Scientist: The target is chloramphenicol acetyltransferase from the Bacteroidota/Chlorobiota group: MRKKINFETWNRKDHFNFFNQMEEPFHGVCVNLDCTLAYRKAKDMNVSFFSFYLHKTLRAVNEIENFRYRIIDDDVYVFDCIDASATVLRSDKTFGFSYVPFTADLLAFDALLKIEMARIETTTGIFTTDYPDNLIHFSVLPWLHFTSLSHARSFSWPDSCPKISFGKMISILDQKVMPVSVHVHHGLVDGYHVGLFLNRLQELFDEQ

The starting design is a 66-residue minibinder: SRPGYRLYEAVARGRDPEGRYRAFSARFEFPAAEATEETLARRGLRELRRAHPGITVEAQEVILKD

Where does it sit?

Colleague: Its three strands face a helical stretch of the target, from L107 to R119, and loop residues Y99, P101, T103, D105, T129 and D130. Every residue we discuss numbered 99 or higher is the target's; the rest are the binder's. All structures and binding effects here are computed, not measured.

Scientist: Each trial is compared with the best design so far, the incumbent. What about K65R, at a loop lysine that forms a salt bridge with D105?

Colleague: Predicted binding is essentially unchanged, so the incumbent stays. Arginine keeps that bridge, suggesting either positive side chain serves, although R15 loses its bridge to D130.

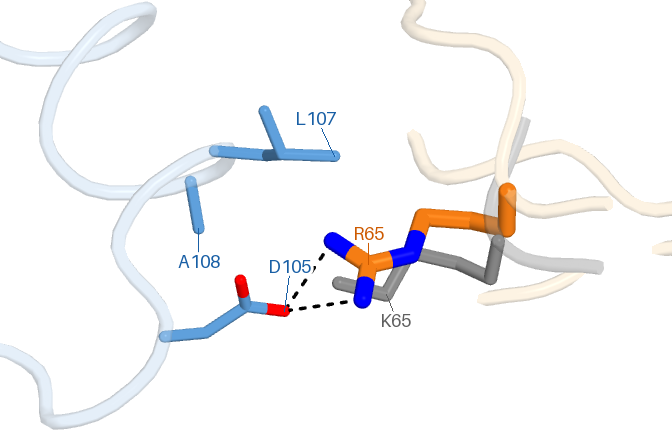
K65R near target D105, L107 and A108, with the old side chain gray, the new one orange and target residues blue. Here and below, any dashes link polar atoms that lie close in one sampled model; the discussion ignores those that don't recur across predictions.

Scientist: And Q60D? That glutamine, on the third strand, only grazes I115.

Colleague: The prediction is about level, and the replacement is dropped. Aspartate is just as peripheral, though neighboring E61 loses contact with I115.

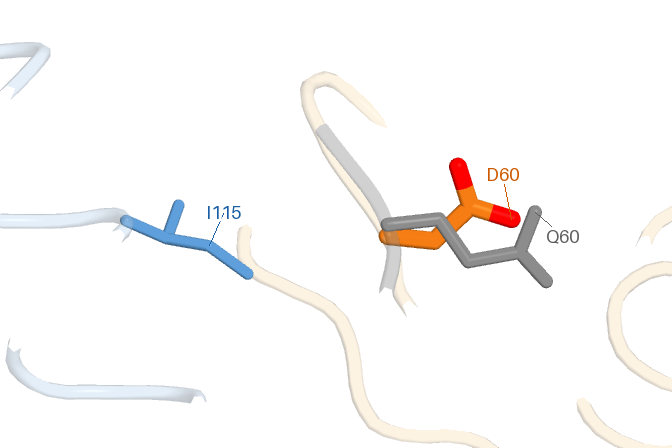
Q60D beside target I115.

Scientist: Suppose K65R comes with I63P, where the third strand rests on L107, A108 and A111.

Colleague: That is a large predicted loss, with no reliable placement of the binder. Since K65R alone was neutral, proline is the likely cause: it shortens a hydrophobic side chain and removes a backbone hydrogen-bond donor from the strand.

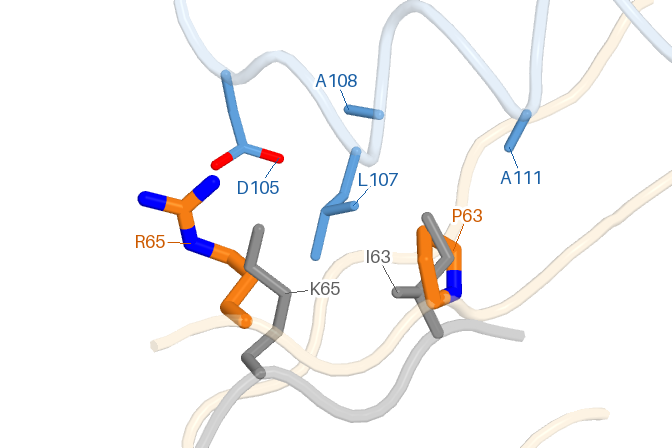
I63P and K65R with target D105, L107, A108 and A111.

Scientist: How about R20F with A23S, on the second strand? R20 brushes D130, while A23 sits against P101 and L112.

Colleague: The pair comes out behind in the prediction, and its position is uncertain. A hydroxyl may suit that nonpolar patch poorly, or phenylalanine may be unwelcome near D130; we cannot separate the two.

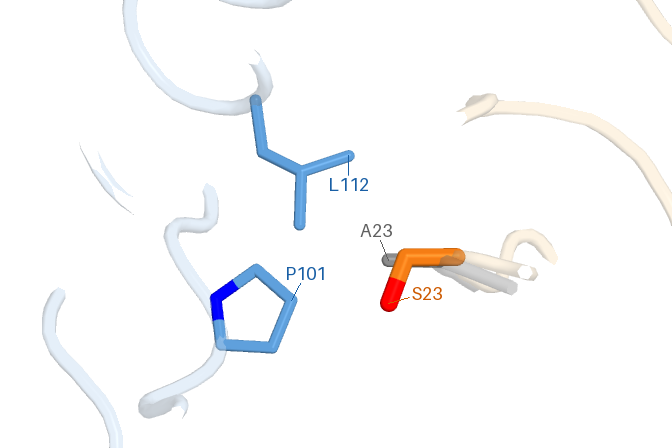
A23S facing target P101 and L112.

Scientist: Y21Q changes a second-strand tyrosine that lies against Y99, R119 and T129 and hydrogen-bonds to E116 and R119. What happens?

Colleague: Predicted binding is reduced, and no dependable arrangement emerges. Glutamine can hydrogen-bond, but probably cannot match the ring's reach and broad packing surface.

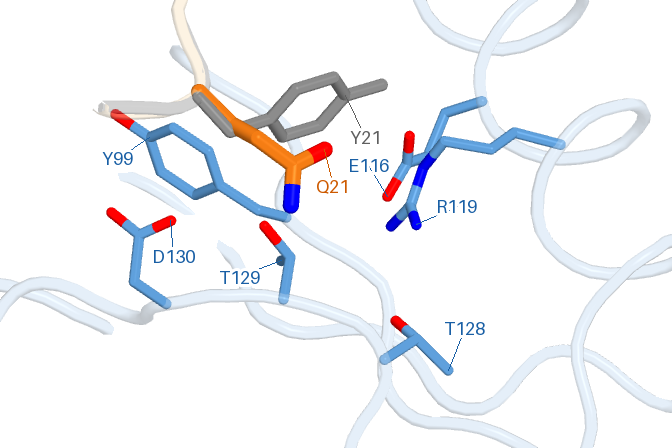
Y21Q laid onto the earlier design's pose, near target Y99, E116, R119, T129 and D130.

Scientist: What of T39S, in the binder's helix, with no lasting target contact?

Colleague: It makes no real difference to the prediction and is not kept. Serine stays clear of the target too.

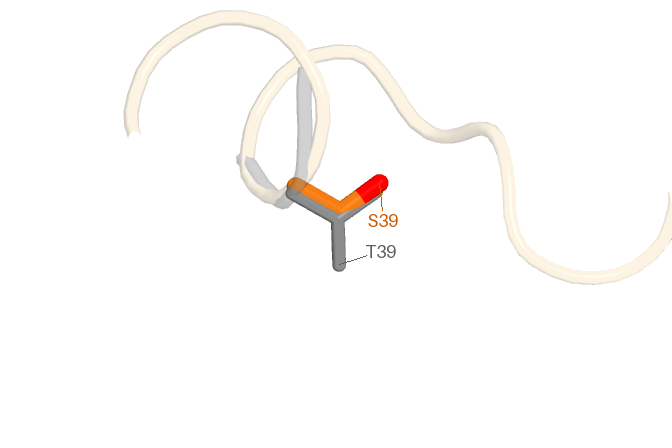
T39S, with no target residue close enough to draw.

Scientist: On the first strand, R15 forms a salt bridge with D130. How does R15K fare?

Colleague: It gives a predicted loss, leaving the binding geometry unresolved. The charge is the same, so arginine's longer reach or its forked hydrogen-bonding tip may matter here.

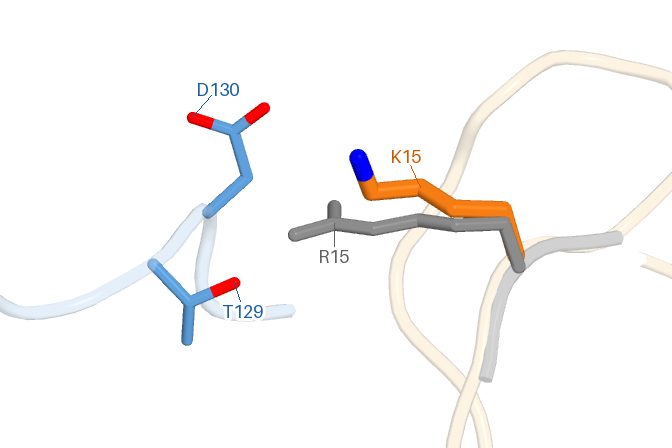
R15K near target T129 and D130.

Scientist: Take R13V with I63E. First-strand R13 hydrogen-bonds to the Y99 backbone, lies along L112, I115 and E116, and pairs with E116's charge. I63 covers L107, A108 and A111.

Colleague: Predicted binding is greatly reduced, without a trustworthy pose. Valine may be too short, and glutamate brings charge to a hydrophobic patch. Either or both could be responsible.

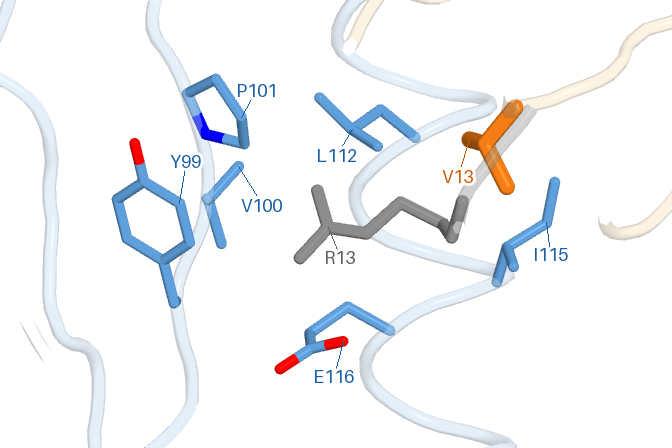
R13V among target Y99, P101, L112, I115 and E116.

Scientist: And S25F? This second-strand serine makes no consistent contact.

Colleague: That is a predicted gain, and the variant becomes the incumbent. The ring packs against T103 and L112, probably covering nonpolar surface that serine could not reach.

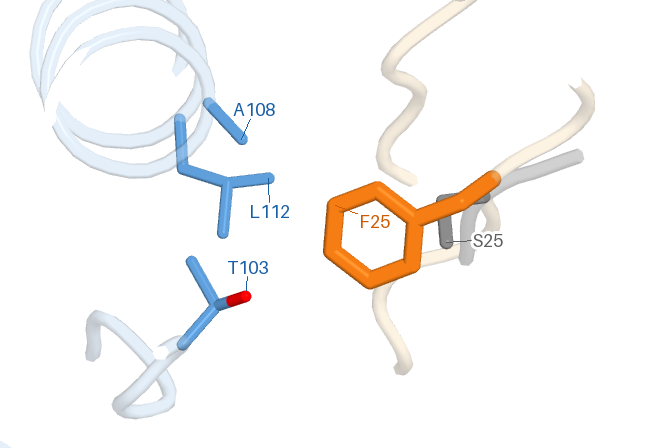
S25F with target T103, A108 and L112.

Scientist: From there, consider F25H with Q60L. F25 touches T103 and L112; Q60 skims I115.

Colleague: Together they come out behind in the prediction, so F25 stays. Histidine retains T103 but loses L112, and V11 loses contact with A111. Leucine at 60 remains marginal, so the smaller, more polar ring is the likelier cause, though it is not tested alone.

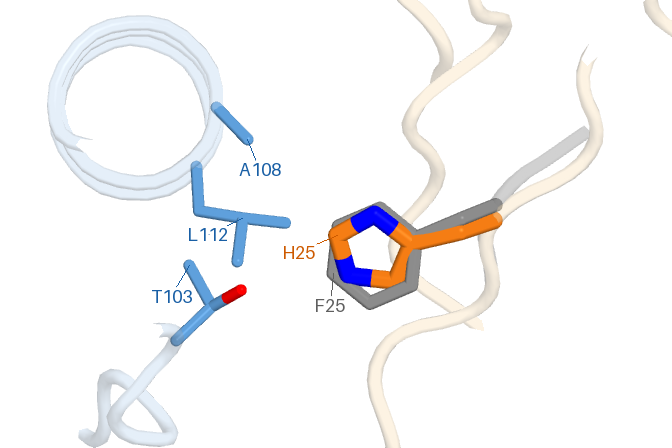
F25H with target T103, A108 and L112.

Scientist: A59, on the third strand, makes only light contact with I115. What does A59Y do?

Colleague: It brings a large predicted loss, and the binder has no convincing position. There may be too little room for a ring against the target helix.

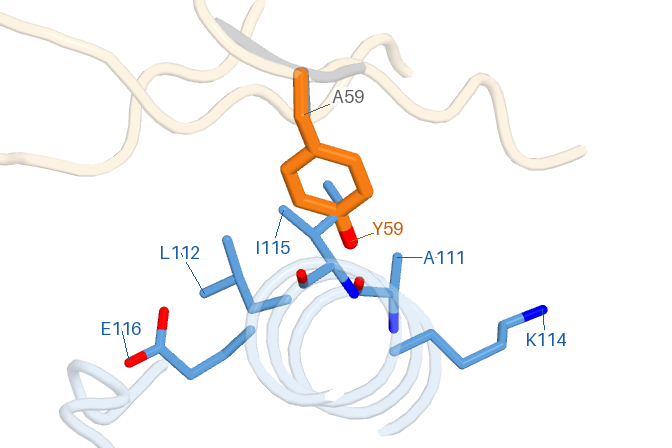
A59Y laid onto the earlier design's pose, beside target A111, L112, K114, I115 and E116.

Scientist: What about A59L with A12I? Both alanines graze I115, and A12, on the first strand, also grazes L112.

Colleague: This variant falls far behind in the prediction, again with an uncertain pose. Crowding is plausible, but either enlargement could cause it.

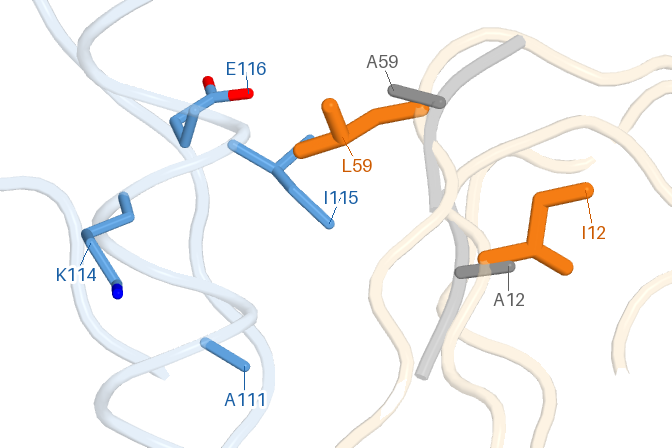
A59L and A12I laid onto the earlier design's pose, near target A111, K114, I115 and E116.

Scientist: Next is S1H with R13M. S1, at the chain's tip, has no regular contact. In the incumbent, R13 packs on P101, L112 and I115 and hydrogen-bonds to the Y99 backbone.

Colleague: Predicted binding is greatly improved, and both replacements enter the incumbent. Methionine keeps the packing without the hydrogen bond, while Y21 trades packing on Y99 for E116. A flexible, uncharged chain plausibly suits this hydrophobic patch better. H1 makes no steady contact, which points toward M13, but neither is isolated.

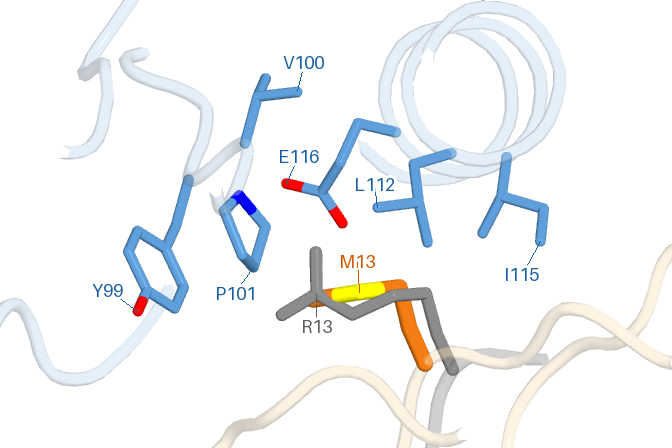
R13M among target Y99, P101, L112, I115 and E116.

Scientist: A59 now rests against I115. How does A59M compare?

Colleague: Predicted binding is reduced, so alanine stays. Methionine touches both I115 and R119, and Y21 regains Y99, so the contacts do not explain the loss. Still, every larger residue tried here accompanies a predicted loss, suggesting limited space.

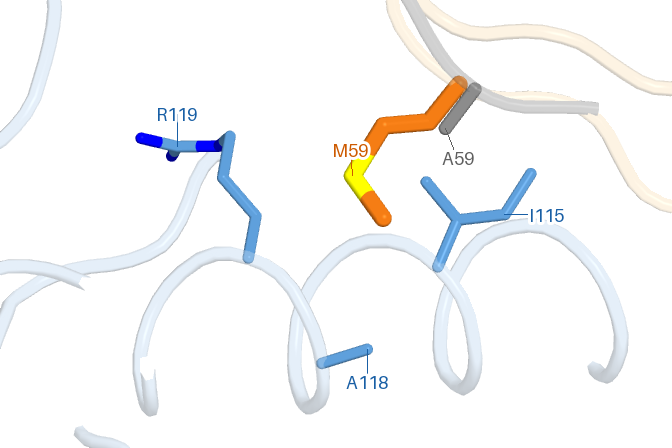
A59M beside target I115, A118 and R119.

Scientist: And M13F, where methionine meets P101, L112 and I115?

Colleague: The predicted loss is large. Phenylalanine keeps those partners and adds Y99 and E116, but Y21 loses its packing on E116, and E61 on A111. The rigid ring may disturb the surrounding fit.

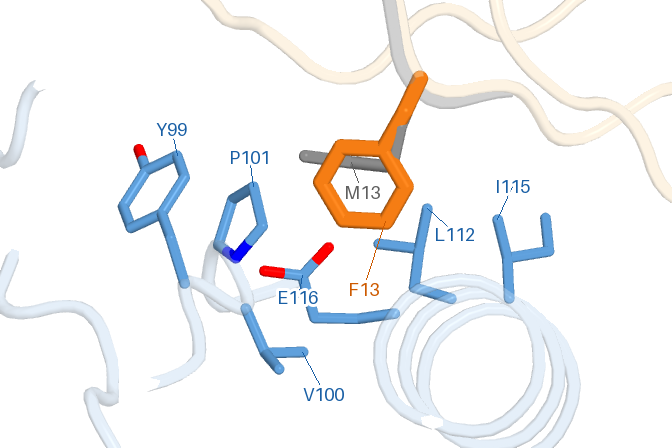
M13F among target Y99, P101, L112, I115 and E116.

Scientist: What about R20K with E61R? R20 hardly reaches D130, while E61, on the third strand, lies against A111 and I115.

Colleague: The pair comes out ahead in the prediction and gives a new incumbent. K20 remains peripheral, whereas R61 keeps glutamate's contacts and adds K114. That partner is also positive, so packing along the side chains is a likelier explanation than charge attraction, though the credit cannot be assigned to R61 alone.

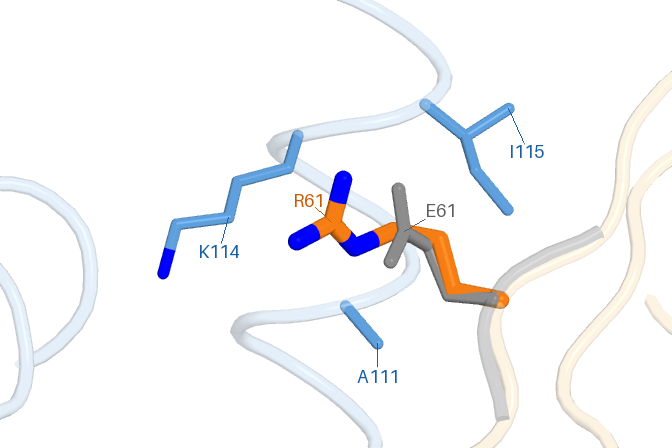
E61R with target A111, K114 and I115.

Scientist: How does A23F fare, at the alanine against P101 and L112?

Colleague: Predicted binding is sharply reduced, and no clear pose survives. Alanine already reaches the target, so a ring probably overfills the space.

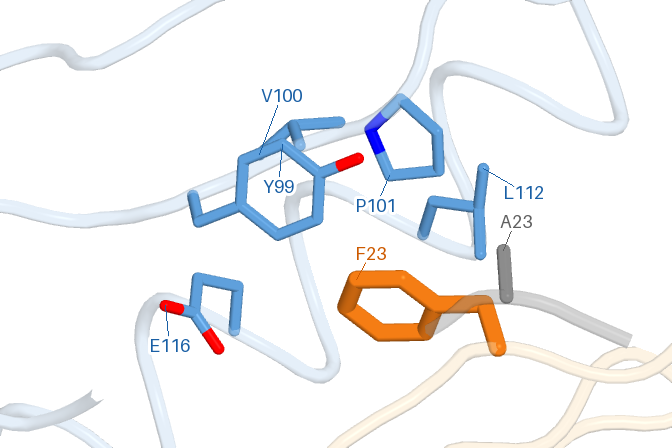
A23F near target Y99, V100, P101, L112 and E116.

Scientist: That was the last trial. Which design is best overall?

Colleague: The one carrying S1H, R13M, R20K, S25F and E61R. It comes out far ahead of the start in the prediction, with a confidently modelled interface.

Its sequence is: HRPGYRLYEAVAMGRDPEGKYRAFFARFEFPAAEATEETLARRGLRELRRAHPGITVEAQRVILKD

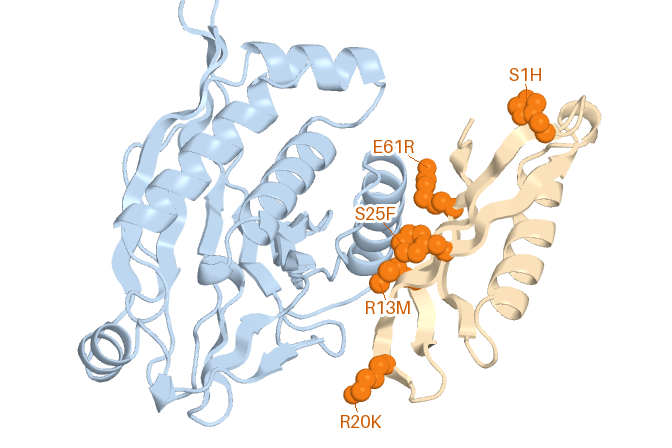
The final complex, with the target pale blue, the binder pale orange and side chains that differ from the start as orange spheres.

Scientist: So what does this target want from a binder?

Colleague: The predictions favor a fitted hydrophobic center around target P101, L112 and I115: flexible methionine at binder position 13, phenylalanine at 25, and small alanines at 23 and 59. V11 and I63 extend the nonpolar cover around A108, while arginine at 61 lies along A111, K114 and I115.

Around that center, they favor tyrosine at 21 for packing and hydrogen bonds with E116 and R119, arginine at 15 for D130, and either lysine or arginine at 65 for D105.

They disfavor bulk at 23 and 59, phenylalanine at 13 and, with less certainty about the individual cause, histidine at 25 and proline or negative charge at 63. Extra contacts alone do not ensure a predicted gain; side chains seem to need to fill available space without disturbing their neighbors.